# Nanobody design against a GrpE protein homolog

Target, a GrpE protein homolog from Mesangiospermae: MLQNFAKSLLDVADNLERASSVVKESFSKIDASKDSVGAVPLLKTLLEGVEMTEKLLLEVFRKFGVEKYDPTNEQFDPHRHHAVFQIPDASKPPGTVAVVLKPGYMLYNRIIRPAEVGEQQ

Starting nanobody, numbered sequentially along the chain: QVQLVESGGGLVQAGGSLRLSCAASGRDFEDMVTGWFRQAPGKERDIVAAISTGATRTYYADSVKGRFTISRDNAKNTVYLQMNSLKPEDTAVYYCNALHRDEETGEKYLSWGQGTQVTVSS

All structures and effects on binding were computed predictions rather than measurements.

1. R101Y, in CDR3, ranked higher than the starting design and became the running best. The arginine had rested against target H82. The tyrosine kept that contact and added a hydrogen bond to the backbone of target A83, so a ring with a polar tip seemed to suit this spot.

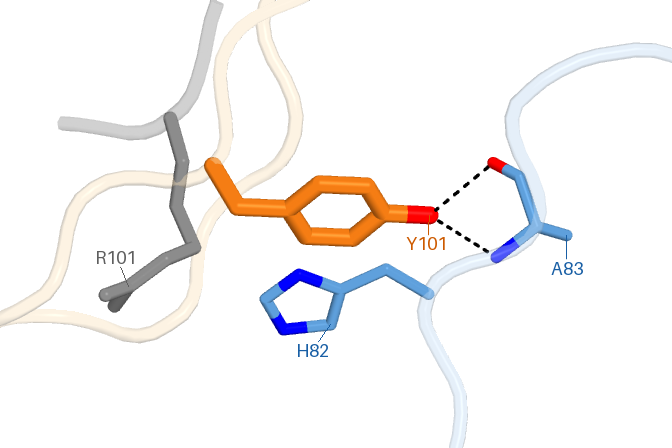
R101Y near target H82 and A83, with the old binder laid onto the new pose, the old side chain gray, the new one orange and target residues blue. Dashes in these pictures mark polar contacts in a single prediction; the discussion ignores those that don't recur across predictions.

2. S52N with R57E, both in CDR2, was strongly disfavored by the calculation. Binder S52 had touched target L101 and K102, while R57 formed a salt bridge with target E17, hydrogen-bonded to the V100 backbone and lay against L101 and P103. No reliable pose emerged. Glutamate may have repelled E17, but neither mutation was tested alone.

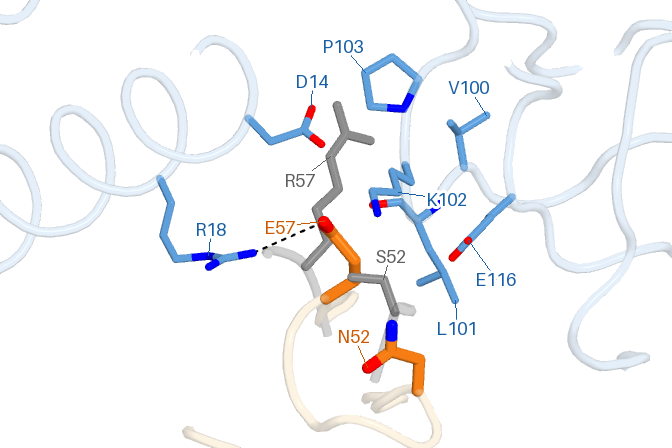
S52N and R57E with target V100, L101, K102 and P103.

3. V33G in CDR1 and K108V in CDR3 sent computed binding sharply down. Binder V33 had packed against target V84 and E116, whereas K108 only grazed target A83. The variant could not be placed with confidence. Losing the valine's packing was a plausible cause, though not an isolated one.

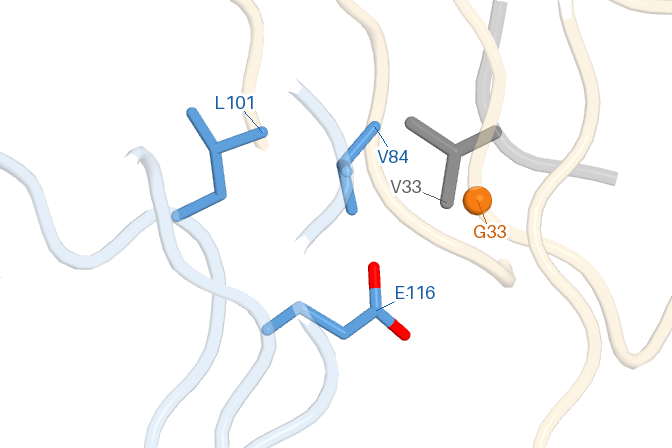
V33G with target V84, L101 and E116.

4. S52T with the CDR3 mutation L99I ranked far lower than the running best. Binder S52 had sat against target L101 and K102, and L99 against target V84; the new pose was uncertain. Both replacements branch next to the backbone, which either site may have accommodated poorly.

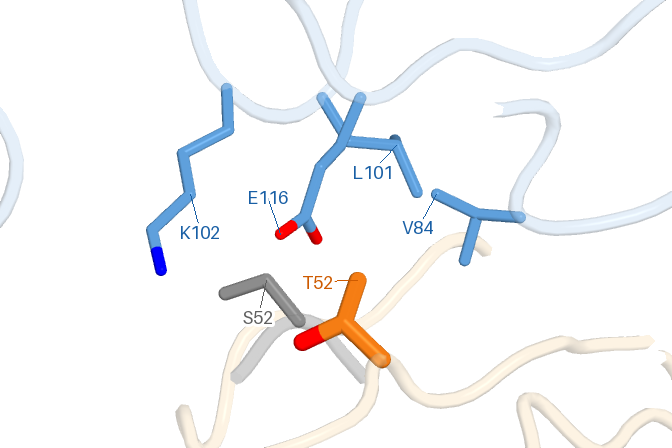
S52T with target V84, L101, K102 and E116.

5. Y59F, in CDR2, ranked lower. The tyrosine had covered a hydrophobic patch formed by target F85, I87 and V99. Phenylalanine kept F85 and V99 but lost I87, suggesting that the hydroxyl extended the ring's reach or helped position it.

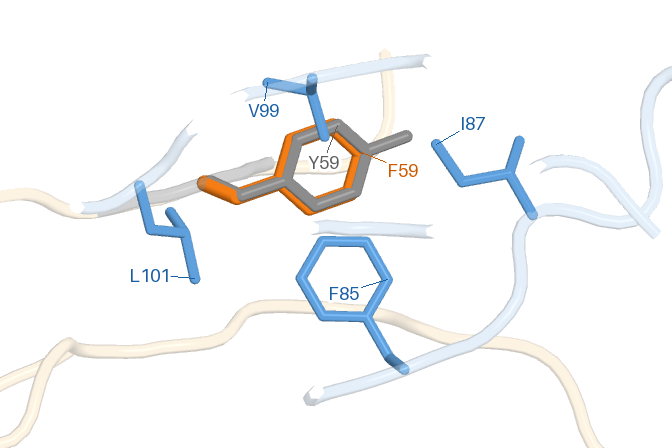
Y59F with target F85, I87, V99 and L101.

6. With Y59L, computed binding went down steeply. The tyrosine's contacts with target F85, I87 and V99 gave way to an unresolved pose. Hydrophobicity alone was apparently insufficient, perhaps because a short, branched side chain could not span the patch.

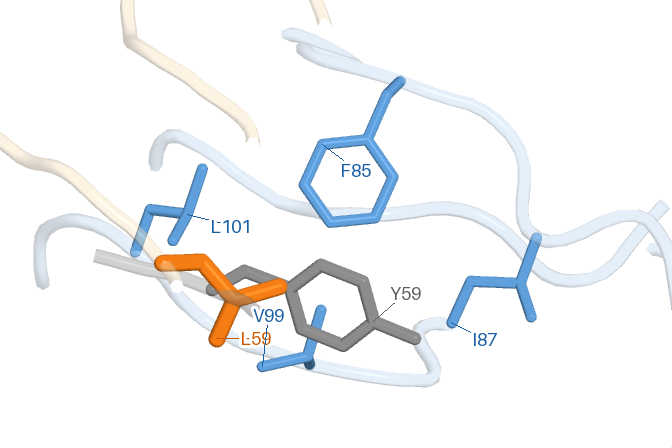
Y59L with target F85, I87, V99 and L101.

7. The calculation heavily disfavored S52Y with R57K and found no dependable placement. Tyrosine might have crowded target L101 and K102, where serine had fitted. Lysine retained the charge that paired with target E17 but lacked arginine's broad hydrogen-bonding group. Either change could have been responsible.

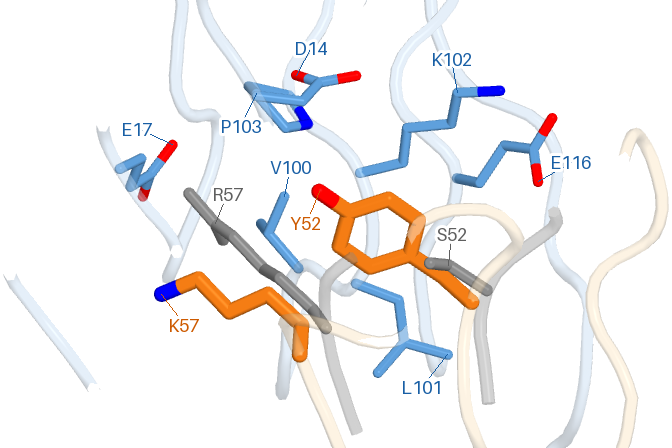
S52Y and R57K with target E17, V100, L101 and K102.

8. V33W with R57Q ranked much lower, and its pose was unreliable. Tryptophan put a large ring where valine had met target V84 and E116, while glutamine removed the charge needed for the salt bridge to target E17. Crowding and lost attraction were both possible explanations.

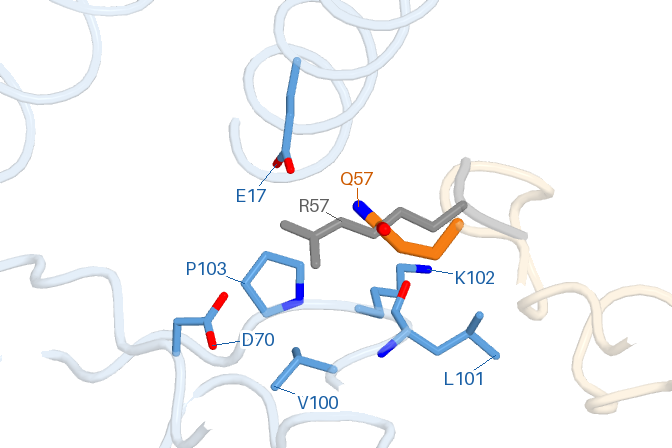
R57Q with target E17, D70, V100 and L101, the variant laid onto the earlier design's pose.

9. T53S with Y59N, both in CDR2, lowered computed binding greatly. Binder T53 had hydrogen-bonded to target K102 and E116 through both backbone and side chain, and Y59 had covered the hydrophobic patch. Without a trustworthy new pose, this pair alone did not show which change mattered.

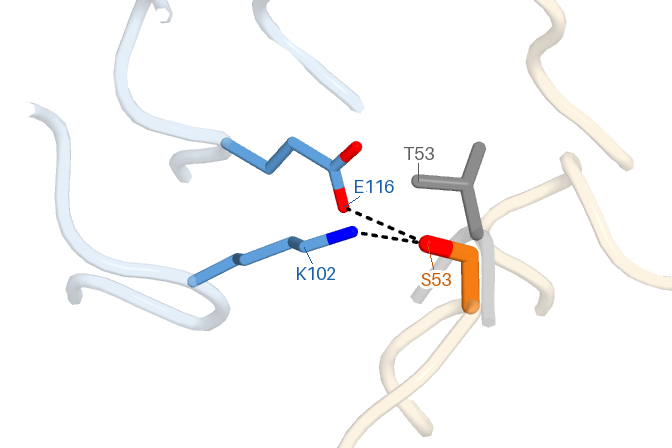
T53S with target K102 and E116.

10. T53W with Y59M was disfavored. Tryptophan gave up the hydrogen bonds to target K102 and E116 and lay against D14 and N15 instead, while methionine still reached target F85, I87 and V99. Binder T56 gained contact with target S21, and binder Y101 with target P114. The added packing apparently did not offset the loss of the threonine, the aromatic ring or both.

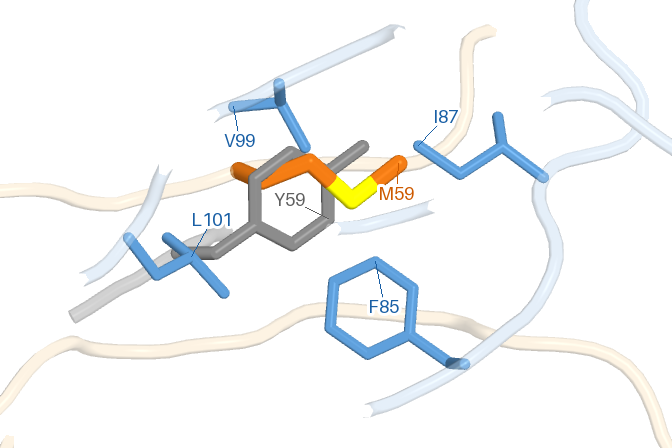
Y59M with target F85, I87, V99 and L101.

11. A55S with Y59K, in CDR2, ranked far lower and yielded no credible pose. Binder A55 had hydrogen-bonded to target R18 through its backbone, which serine could in principle also do. A charged lysine on the target's hydrophobic patch was the likelier problem, although the pair left this unproven.

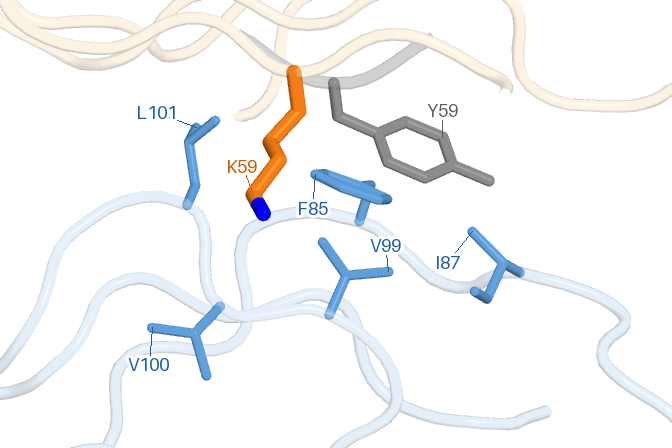
Y59K with target F85, I87, V99 and L101.

12. Y59N alone was strongly disfavored, leaving the binder without a well-defined position. The short, polar asparagine was presumably a poor substitute for a ring lying across target F85, I87 and V99. This mutation was enough to produce a drop like that of design 9.

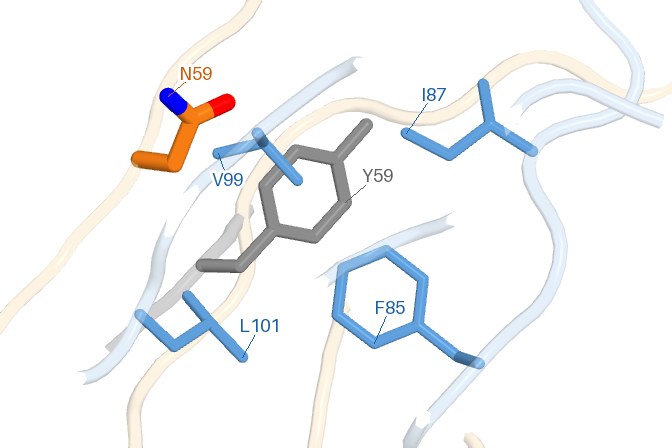
Y59N with target F85, I87, V99 and L101.

13. Computed binding fell sharply with S52M. The small serine had fitted against target L101 and K102, and the methionine variant could not be reliably placed. Since asparagine, threonine and tyrosine had also appeared here in heavily disfavored pairs, limited room was a reasonable inference.

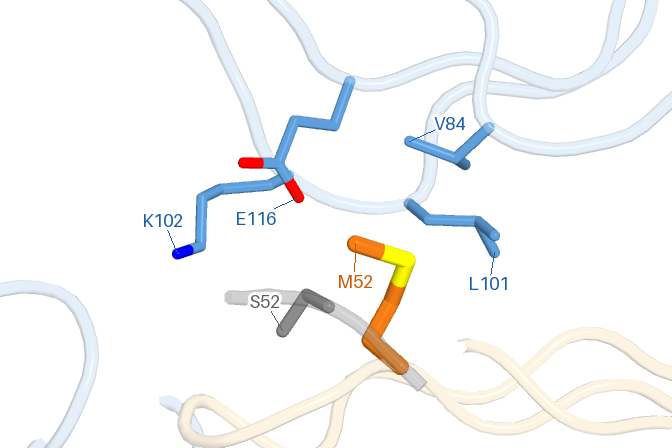
S52M with target V84, L101, K102 and E116.

14. T53S with K108A ranked about level with the running best and was not carried forward. Serine kept no persistent target contact, and binder position 108 went from brushing target A83 to brushing H82. The threonine's hydrogen bonds to target K102 and E116 therefore looked dispensable, unless K108A compensated for their loss.

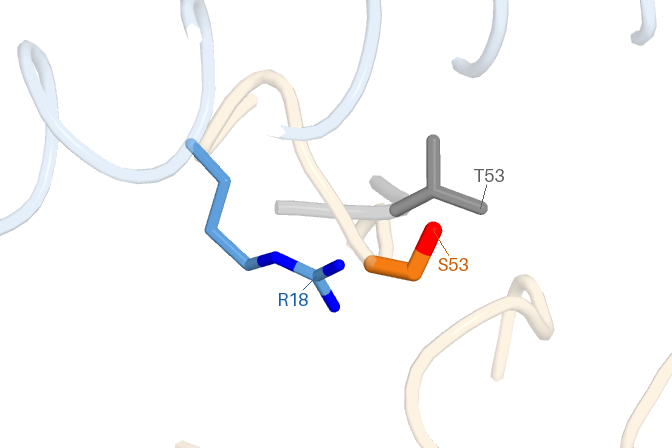
T53S with target R18, the old binder laid onto the new pose.

15. T56V in CDR2 with L99Y in CDR3 was favored, and both joined R101Y in the running best. Binder position 56 shifted its contact along a target helix from D14 to S21. Y99 kept target V84, reached E116 and hydrogen-bonded to H82. Elsewhere, binder Y101 gained target P114 and binder E103 gained target K7 and R113, while binder V33 lost target V84. Tyrosine's longer reach may have helped, but its share could not be separated from the valine's.

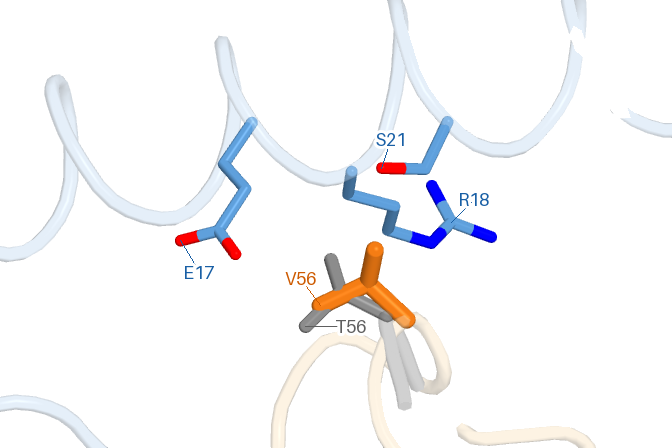
T56V with target E17, R18 and S21, the old binder laid onto the new pose.

16. With G54T in CDR2 and L110R in CDR3, computed binding went up, and both were kept. The glycine's backbone hydrogen bond to target R18 was replaced by threonine packing against D14 and R18. Binder L110 had made no lasting contact, whereas the longer arginine hydrogen-bonded to the backbone of target V84. Binder K108 lost its contact with target H82. Either new side chain could have supplied the gain.

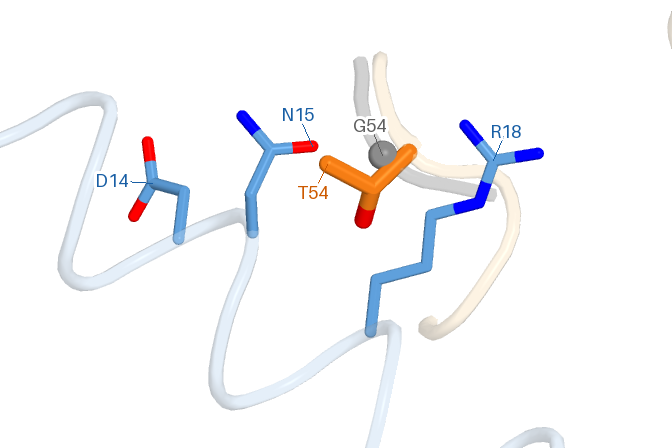
G54T with target D14, N15 and R18.

17. R57N ranked lower than design 16, which remained the running best. The arginine had formed salt bridges with target E17 and D70, bonded to the V100 backbone and rested on L101 and P103. Asparagine only skimmed V100 and L101. Arginine's length and charge seemed to outweigh any repulsion from nearby target K68.

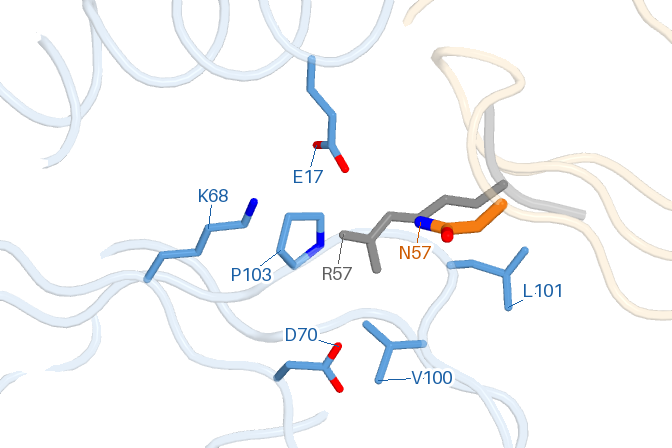
R57N with target E17, K68, D70, V100 and L101.

18. V33I in CDR1 with E103L in CDR3 ranked higher and became the running best. Isoleucine kept the valine's contacts with target V84 and L101 and added E116. Leucine kept target R113 and added K7, possibly lying along their hydrocarbon stems. Binder K108 regained target H82, while binder Y99 lost its contacts with target H82 and E116. Fuller nonpolar packing at either mutated site might explain the result.

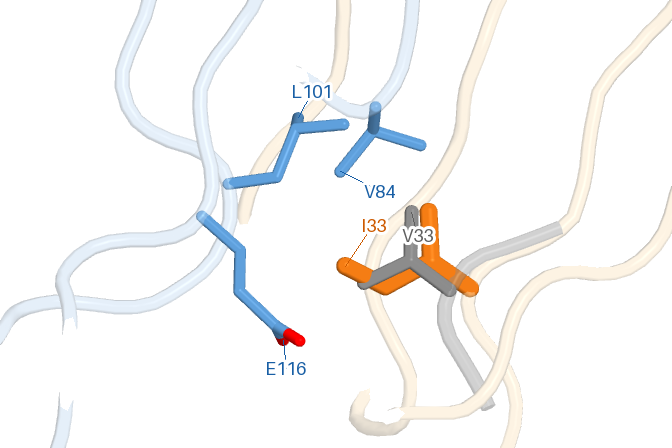
V33I with target V84, L101 and E116.

Design 18 was the overall best, carrying V33I, G54T, T56V, L99Y, R101Y, E103L and L110R. It ranked far higher than the start and had a confidently predicted interface.

Final sequence: QVQLVESGGGLVQAGGSLRLSCAASGRDFEDMITGWFRQAPGKERDIVAAISTTAVRTYYADSVKGRFTISRDNAKNTVYLQMNSLKPEDTAVYYCNAYHYDLETGEKYRSWGQGTQVTVSS

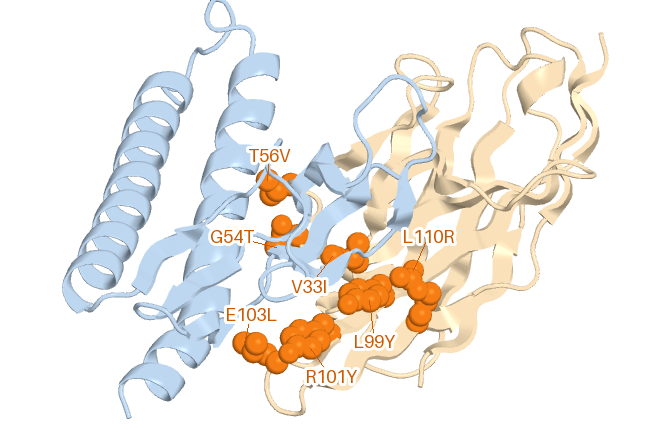
The final complex, with the target pale blue, the binder pale orange and side chains that differ from the start as orange spheres.

The predictions favored a binder anchored through CDR2. Tyrosine at 59 covered target F85, I87 and V99, supported around F85 by binder framework residues F37, I47 and A50. Arginine at 57 reached the target's acidic E17 and D70, and a small serine at 52 fitted beside target L101.

Around that core, the calculation favored tyrosine at binder 101, against target H82. The other gains came only as pairs: valine at 56 on the target helix with tyrosine at 99 on target V84; threonine at 54 by target R18 with arginine at 110 reaching the V84 backbone; and aliphatic side chains at 33 and 103.

The predictions argued most directly against enlarging binder position 52, replacing R57 with a short neutral residue, and substituting Y59, especially with leucine or asparagine. Glycine or tryptophan at 33 and tryptophan at 53 were also suspect, though each was tested only alongside another mutation.